The target is a stress-response A/B barrel domain-containing protein from Bacillales, shown here as what may be a single domain.

Target sequence: MVTHIVLIKFSREVTDTQVDKLIEKTLKLKDEIPGIIDIQQGRNFSNRNQGYDVGMTVKFENKQALENFGPHPKHLEVVEYLKNEIGLADLIVVDF

The binder is a helical minibinder of 84 residues, starting from this sequence: SNNVKSFFKRLGSLKYIKMFASIMVDLIEEFGKFEDEERKELAIEFFRRLKNAKSEKEAERIQEEMEEAGFDEDEMNEFSRLAQ

Computed backbone of the complex, before any changes:
């Protein structure tokens, strides 16, 4: 089992609707991409968030499932939305 | 197989190869941390060419050139982590 954690920093102010849509698209990936055990994404309400306003955790069956996830067409569509429709400033990624 | 063509075959179509390449150009330029700046610039050049490919045959030739330059599937997976 591999745990994949992502913290997202946006490049501009984002609306609640934009964030809700990102989360909706991301959560759907569990049904669209093989090898995902669980996926959670939500708003980072910590007072120590350092500007990373959304957090995600994904549990994959194995390392191969993580490697397949990155370039998967359905995941790329979510990245395109994040990049073009919202605005991405930074990602912090933890895998273990 | 562990080569660039095997990686891009998983994307299935020219549309997704170009989408991946477009994302990689932007993310490598903005966030890519490479010890070798020449290899970083070479990767960006290949992804820019893939982004602009007009046919699957052209995209395959570019992938072959990437393999000749020493890129492999592990490096493609490493690049894709920038978007995860």
């Amino acid at each position: 089992m591999v745990t994949h954690i992502v913290l997202i920093k946006f490049s501009r102010e984002v609306t609640d609707t934009q964030v809700d849509k990102l989360i909706e698209k991301t959560l759907k990936l569990k049904d669209e991409i093989p090898g995902i055990i669980d996926i959670q994404q939500g708003r980072n309400f910590s007072n120590r968030n350092q500007g990373y306003d959304v957090g995600m955790t994904v549990k994959f069956e194995n390392k191969q499932a993580l490697e397949n996830f990155g370039p998967h067409p359905k995941h790329l569509e979510v990245v395109e939305y994040l990049k073009n429709e919202i605005g991405l400033a930074d990602l912090i990624v933890v895998d273990f | 197989s562990n080569n660039v063509k095997s990686f891009f075959k998983r994307l299935g179509s020219l549309k997704y190869i170009k989408m991946f390449a477009s994302i990689m150009v932007d993310l490598i330029e903005e966030f890519g941390k490479f010890e070798d700046e020449e290899r970083k610039e070479l990767a960006i050049e290949f992804f820019r060419r893939l982004k602009n490919a007009k046919s699957e045959k052209e995209a395959e030739r570019i992938q072959e050139e990437m393999e000749e330059a020493g890129f492999d599937e592990d490096e493609m997976n490493e690049f894709s982590r920038l978007a995860q």

The site takes in the target's largely helical stretch from Glu67 to Lys83, along with nearby loop and strand residues such as His4, Leu88 and Asp90. All structures and outcomes here are computed predictions that have not been tested experimentally. Each mutant is built on and compared with the baseline, the best design so far.

The first mutant, F20I with D26H, is predicted to bind more weakly. Binder Ile20 keeps the phenylalanine's contact with target Leu76 and adds Pro71, but His26 only rests against target Lys83, where Asp26 forms a salt bridge. The missing charge pair is a plausible cost, though either substitution could be responsible.

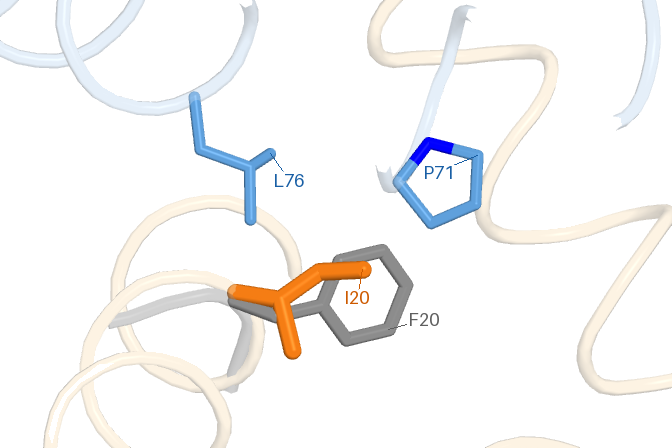
F20I beside target Pro71 and Leu76, with the old side chain gray, the new one orange and target residues blue, as in all close-ups. Dashes in these pictures mark polar contacts in a single prediction; only those that persist from model to model count as bonds in the text.

S80L is predicted to weaken binding. Binder Ser80 only grazes target Gly70 and Pro71, whereas leucine packs against both. Elsewhere, binder Arg10 and Gln84 lose hydrogen bonds and Ala83 leaves target Val79, suggesting that the added bulk displaces other contacts.

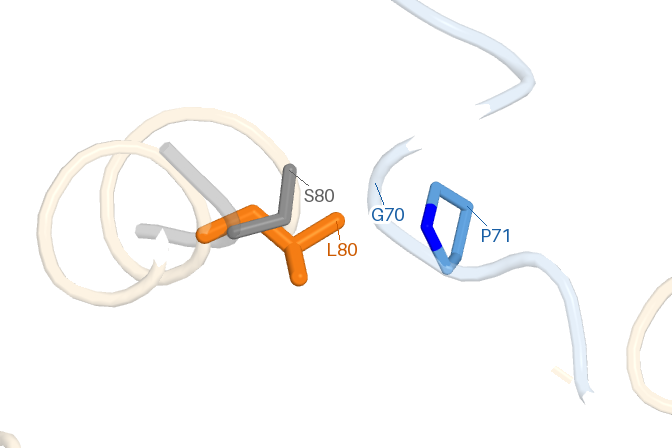
S80L with target Gly70 and Pro71.

Together, L11M and Y16M are predicted to be deleterious. Binder Met11 sits more closely against target Pro71 than leucine does, and Met16 touches Pro73 and Leu76. Methionine cannot, however, replace the hydrogen bond from Tyr16 to target Glu77, which may outweigh the new packing.

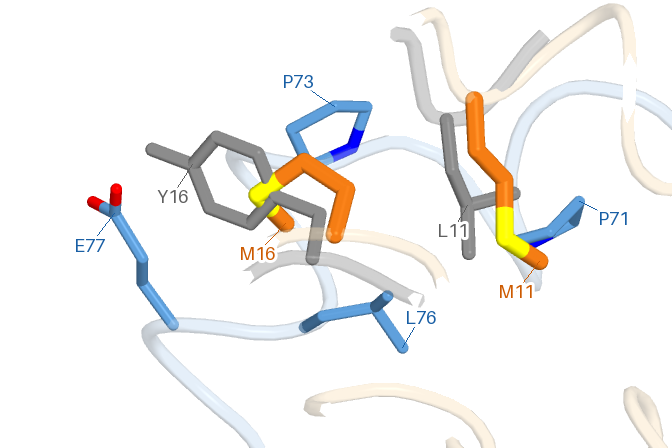
Y16M and L11M with target Pro71, Pro73, Leu76 and Glu77.

The mutant carrying I23N and F31W is predicted to bind more weakly. Binder Ile23 lies against target Leu76, Val79 and Glu80, and asparagine trades this packing for a hydrogen bond to Lys83. Trp31 holds none of the contacts Phe31 makes with target Leu88, Ala89 and Asp90. Either loss of nonpolar contact could explain the result.

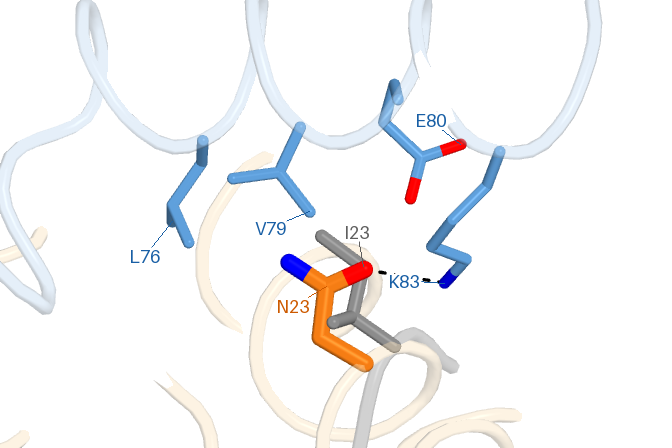
I23N with target Leu76, Val79, Glu80 and Lys83.

For S80N, the prediction is weaker binding. Like leucine, asparagine at binder position 80 presses against target Gly70 and Pro71. Since a polar and a nonpolar replacement both fare worse than serine, size is the likely problem.

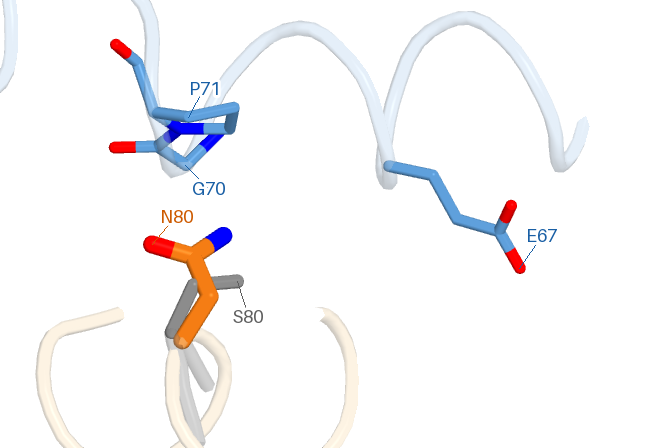
S80N with target Glu67, Gly70 and Pro71.

Q84N, at the binder's C-terminus, is predicted to be neutral. Gln84 touches target His4 and Gly70 and hydrogen-bonds to the Leu66 backbone. The shorter asparagine stays against His4 and makes a backbone hydrogen bond there instead, apparently an even exchange.

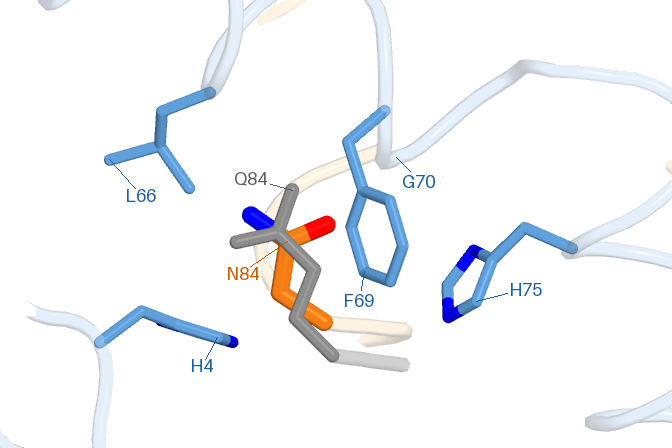
Q84N with target His4, Leu66, Phe69, Gly70 and His75.

Combining R10P with F20L is predicted to weaken binding. Binder Leu20 still meets target Leu76, but Pro10 loses the arginine's hydrogen bond to target Asn68. Proline also lacks the backbone NH that a helix relies on, so it may distort the binder's first helix, although its effect is not isolated.

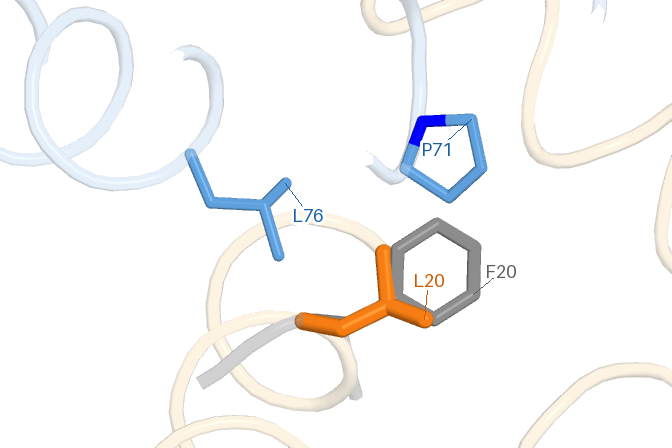
F20L with target Pro71 and Leu76.

I23V with D26S is predicted to be deleterious. The smaller Val23 keeps target Leu76 and Glu80 but no longer reaches Val79, and Ser26 offers target Lys83 a hydrogen bond in place of a salt bridge. Binder Tyr16 also loses its bond to target Glu77. Both shorter side chains seem to loosen the second helix's hold.

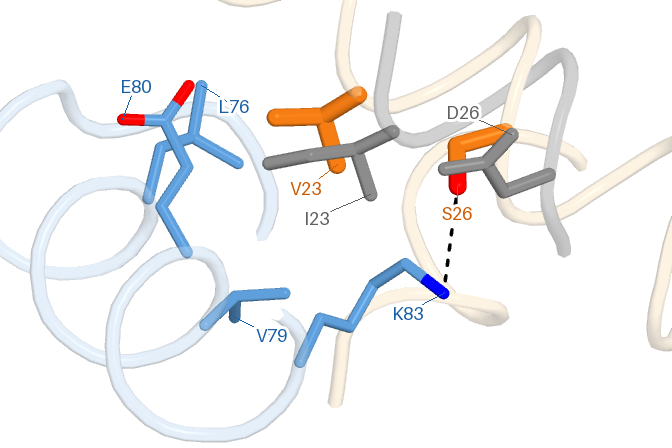
I23V and D26S with target Leu76, Val79, Glu80 and Lys83.

The pair E56D and N77T is predicted to bind more tightly and becomes the baseline. Binder position 56 has no stable contact with the target before or after. Thr77 packs against target Glu67, which asparagine only brushes, and this may contribute. Binder Arg10 loses its hydrogen bond to target Asn68, so that bond appears dispensable.

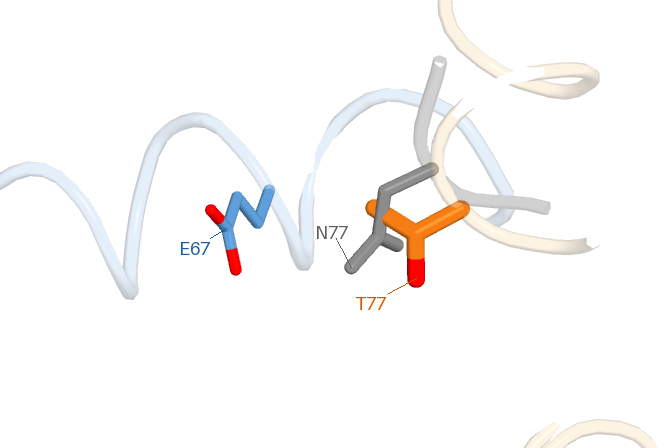
N77T with target Glu67.

Y16L is predicted to weaken binding greatly. Binder Leu16 still touches target Pro73, but loses both the packing and the hydrogen bond with Glu77, and binder Met19 leaves Glu77 too. As the methionine mutant hinted, this position seems to need tyrosine's combination of a broad ring and a hydroxyl.

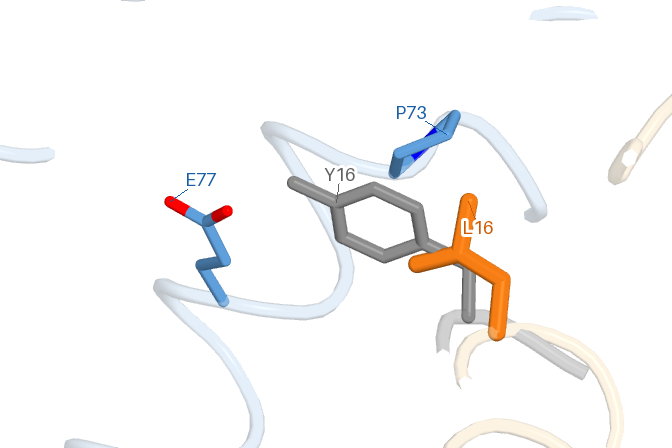
Y16L with target Pro73 and Glu77.

With F31D and R81F, the binder is predicted to bind more weakly. Asp31 gives up the packing on target Leu88, Ala89 and Asp90, and its negative charge is a poor match for the last of these. Phe81 touches target Glu67 but cannot form the salt bridge that Arg81 makes in the baseline. Both losses may matter.

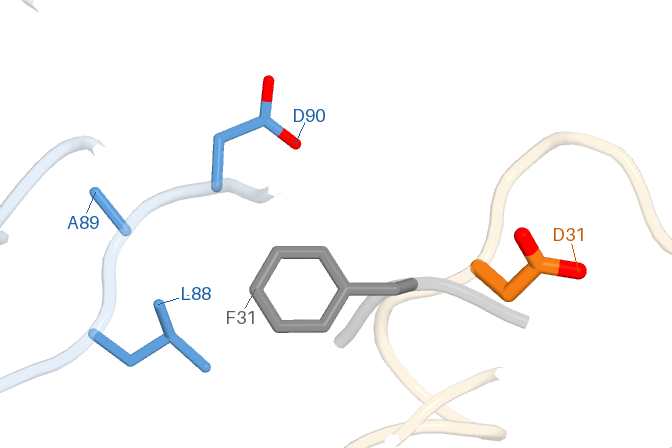
F31D with target Leu88, Ala89 and Asp90.

T77W with Q84F is predicted to strengthen binding, and both are carried forward. Binder position 77 shifts from target Glu67 to Pro71. Phe84 leaves glutamine's largely polar contacts for a hydrophobic pocket of target Val6, Val79, Leu82, Leu88 and Leu91, with a backbone hydrogen bond to His75. Filling this pocket is an attractive explanation, but the tryptophan may share the credit.

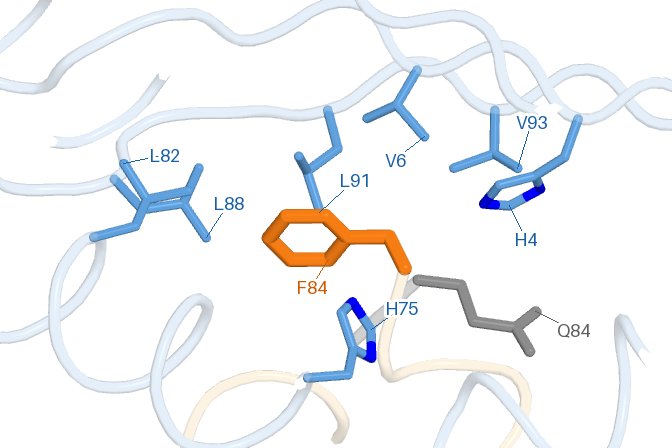
Q84F with target His4, Val6, His75, Leu82, Leu88, Leu91 and Val93.

A83I is predicted to bind much more tightly and becomes the baseline. Alanine and isoleucine at binder position 83 both pack against target Gly70, so the contacts do not explain the gain. The larger side chain may bury more nonpolar surface or steady the loop beside Phe84.

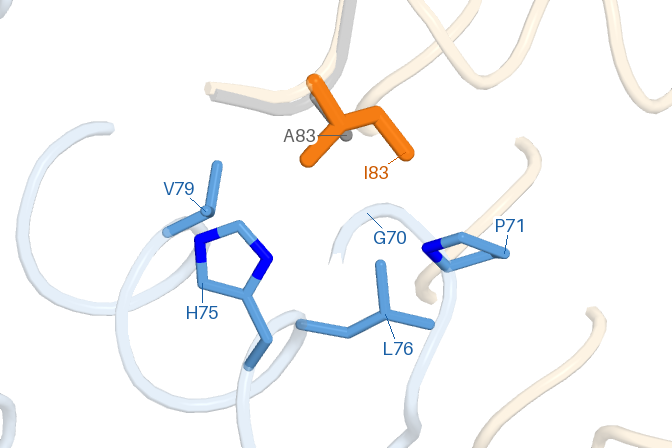
A83I with target Gly70, Pro71, His75, Leu76 and Val79.

S22D together with W77P is predicted to be strongly deleterious. Binder Asp22 turns serine's hydrogen bond with target Lys83 into a salt bridge, but also brings a negative charge close to target Glu80. Pro77 loses the tryptophan's contact with target Pro71 and may disrupt the binder's last helix. Repulsion, lost packing and distortion cannot be separated here.

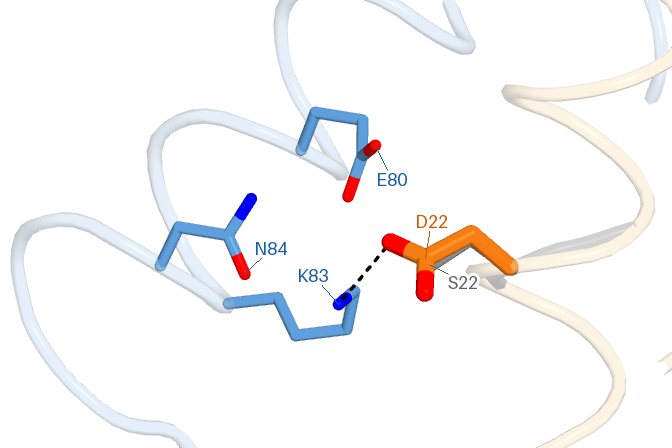
S22D with target Glu80, Lys83 and Asn84.

I83L is predicted to leave binding about the same, so isoleucine stays. Binder Leu83 touches target Pro71, Leu76 and Val79 as well as Gly70, without evident benefit. An aliphatic side chain of this size seems to matter more than its exact branching.

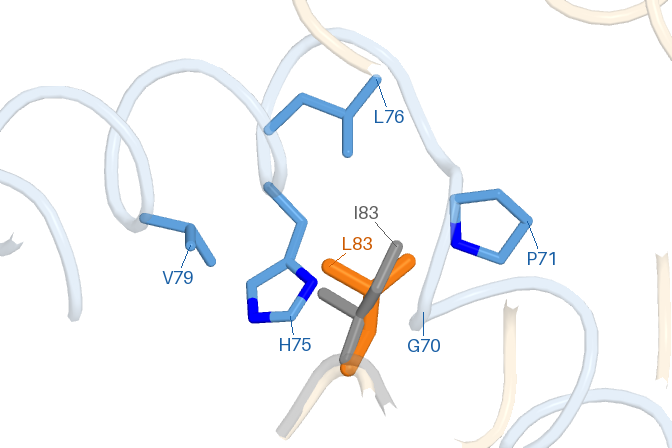
I83L with target Gly70, Pro71, His75, Leu76 and Val79.

F7D is predicted to bind far more weakly. Binder Phe7 lies against target Pro71, a favorable pairing of aromatic and proline rings, while aspartate makes no lasting contact. Binder Trp77 and Ser80 also leave Pro71, and Arg81 loses its salt bridge to target Glu67. Phe7 therefore appears to support a whole cluster of interactions.

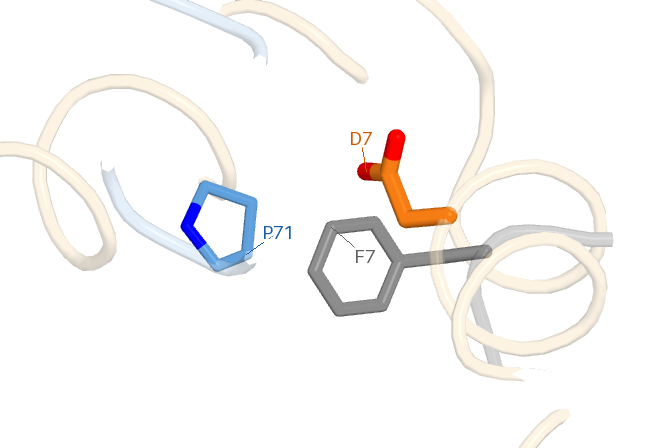
F7D with target Pro71.

Pairing F31L with W77I is predicted to weaken binding. Binder Leu31 keeps target Asp90 but exchanges Leu88 for Leu91, and Ile77 touches target Glu67 instead of Pro71. The aliphatic replacements may cover these surfaces less well than the rings, though neither is tested alone.

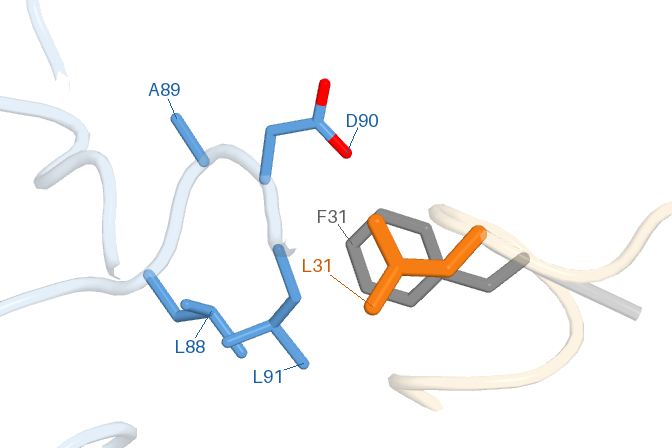
F31L with target Leu88, Ala89, Asp90 and Leu91.

The mutant with F20Y and S22Q is predicted to be neutral and is not kept. Binder Tyr20 preserves the phenylalanine's packing on target Pro71 and Leu76, while Gln22 drops the hydrogen bond to target Lys83. Unless the effects cancel, the extra hydroxyl is tolerated and that bond contributes little.

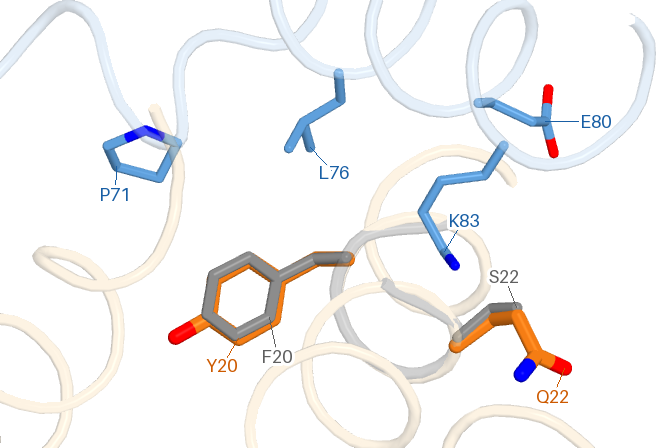
F20Y and S22Q with target Pro71, Leu76, Glu80 and Lys83.

The best design overall carries E56D, N77W, A83I and Q84F relative to the start. It is predicted to bind much more tightly than the starting design, and its modelled interface is a confident one.

Final sequence: SNNVKSFFKRLGSLKYIKMFASIMVDLIEEFGKFEDEERKELAIEFFRRLKNAKSDKEAERIQEEMEEAGFDEDEMWEFSRLIF

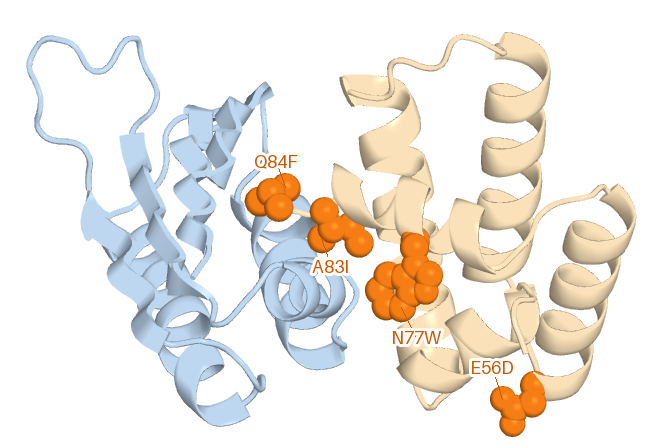
The final complex, with the target pale blue, the binder pale orange and the side chains that differ from the start as orange spheres.

For this target, the predictions favor aromatic side chains around its Pro71, supplied by binder Phe7, Phe20 and Trp77, with a small serine at binder position 80. They favor tyrosine at binder position 16 for target Pro73 and Glu77, and isoleucine or leucine at binder position 83 beside target Gly70. Single substitutions support the choices at 7, 16, 80 and 83 most directly.

Paired substitutions suggest that Phe84 should fill the pocket lined by target Val6, Leu82 and Leu91, that Ile23 should cover target Leu76 and Val79, and that Phe31 should rest on target Leu88 and Asp90. They also favor keeping the salt bridges from binder Asp26 to target Lys83 and from binder Arg81 to target Glu67. The predictions argue against enlarging binder position 80 or replacing the contacting aromatics with charged or aliphatic residues and, less certainly, against prolines within the binder's helices or an acidic side chain near target Glu80.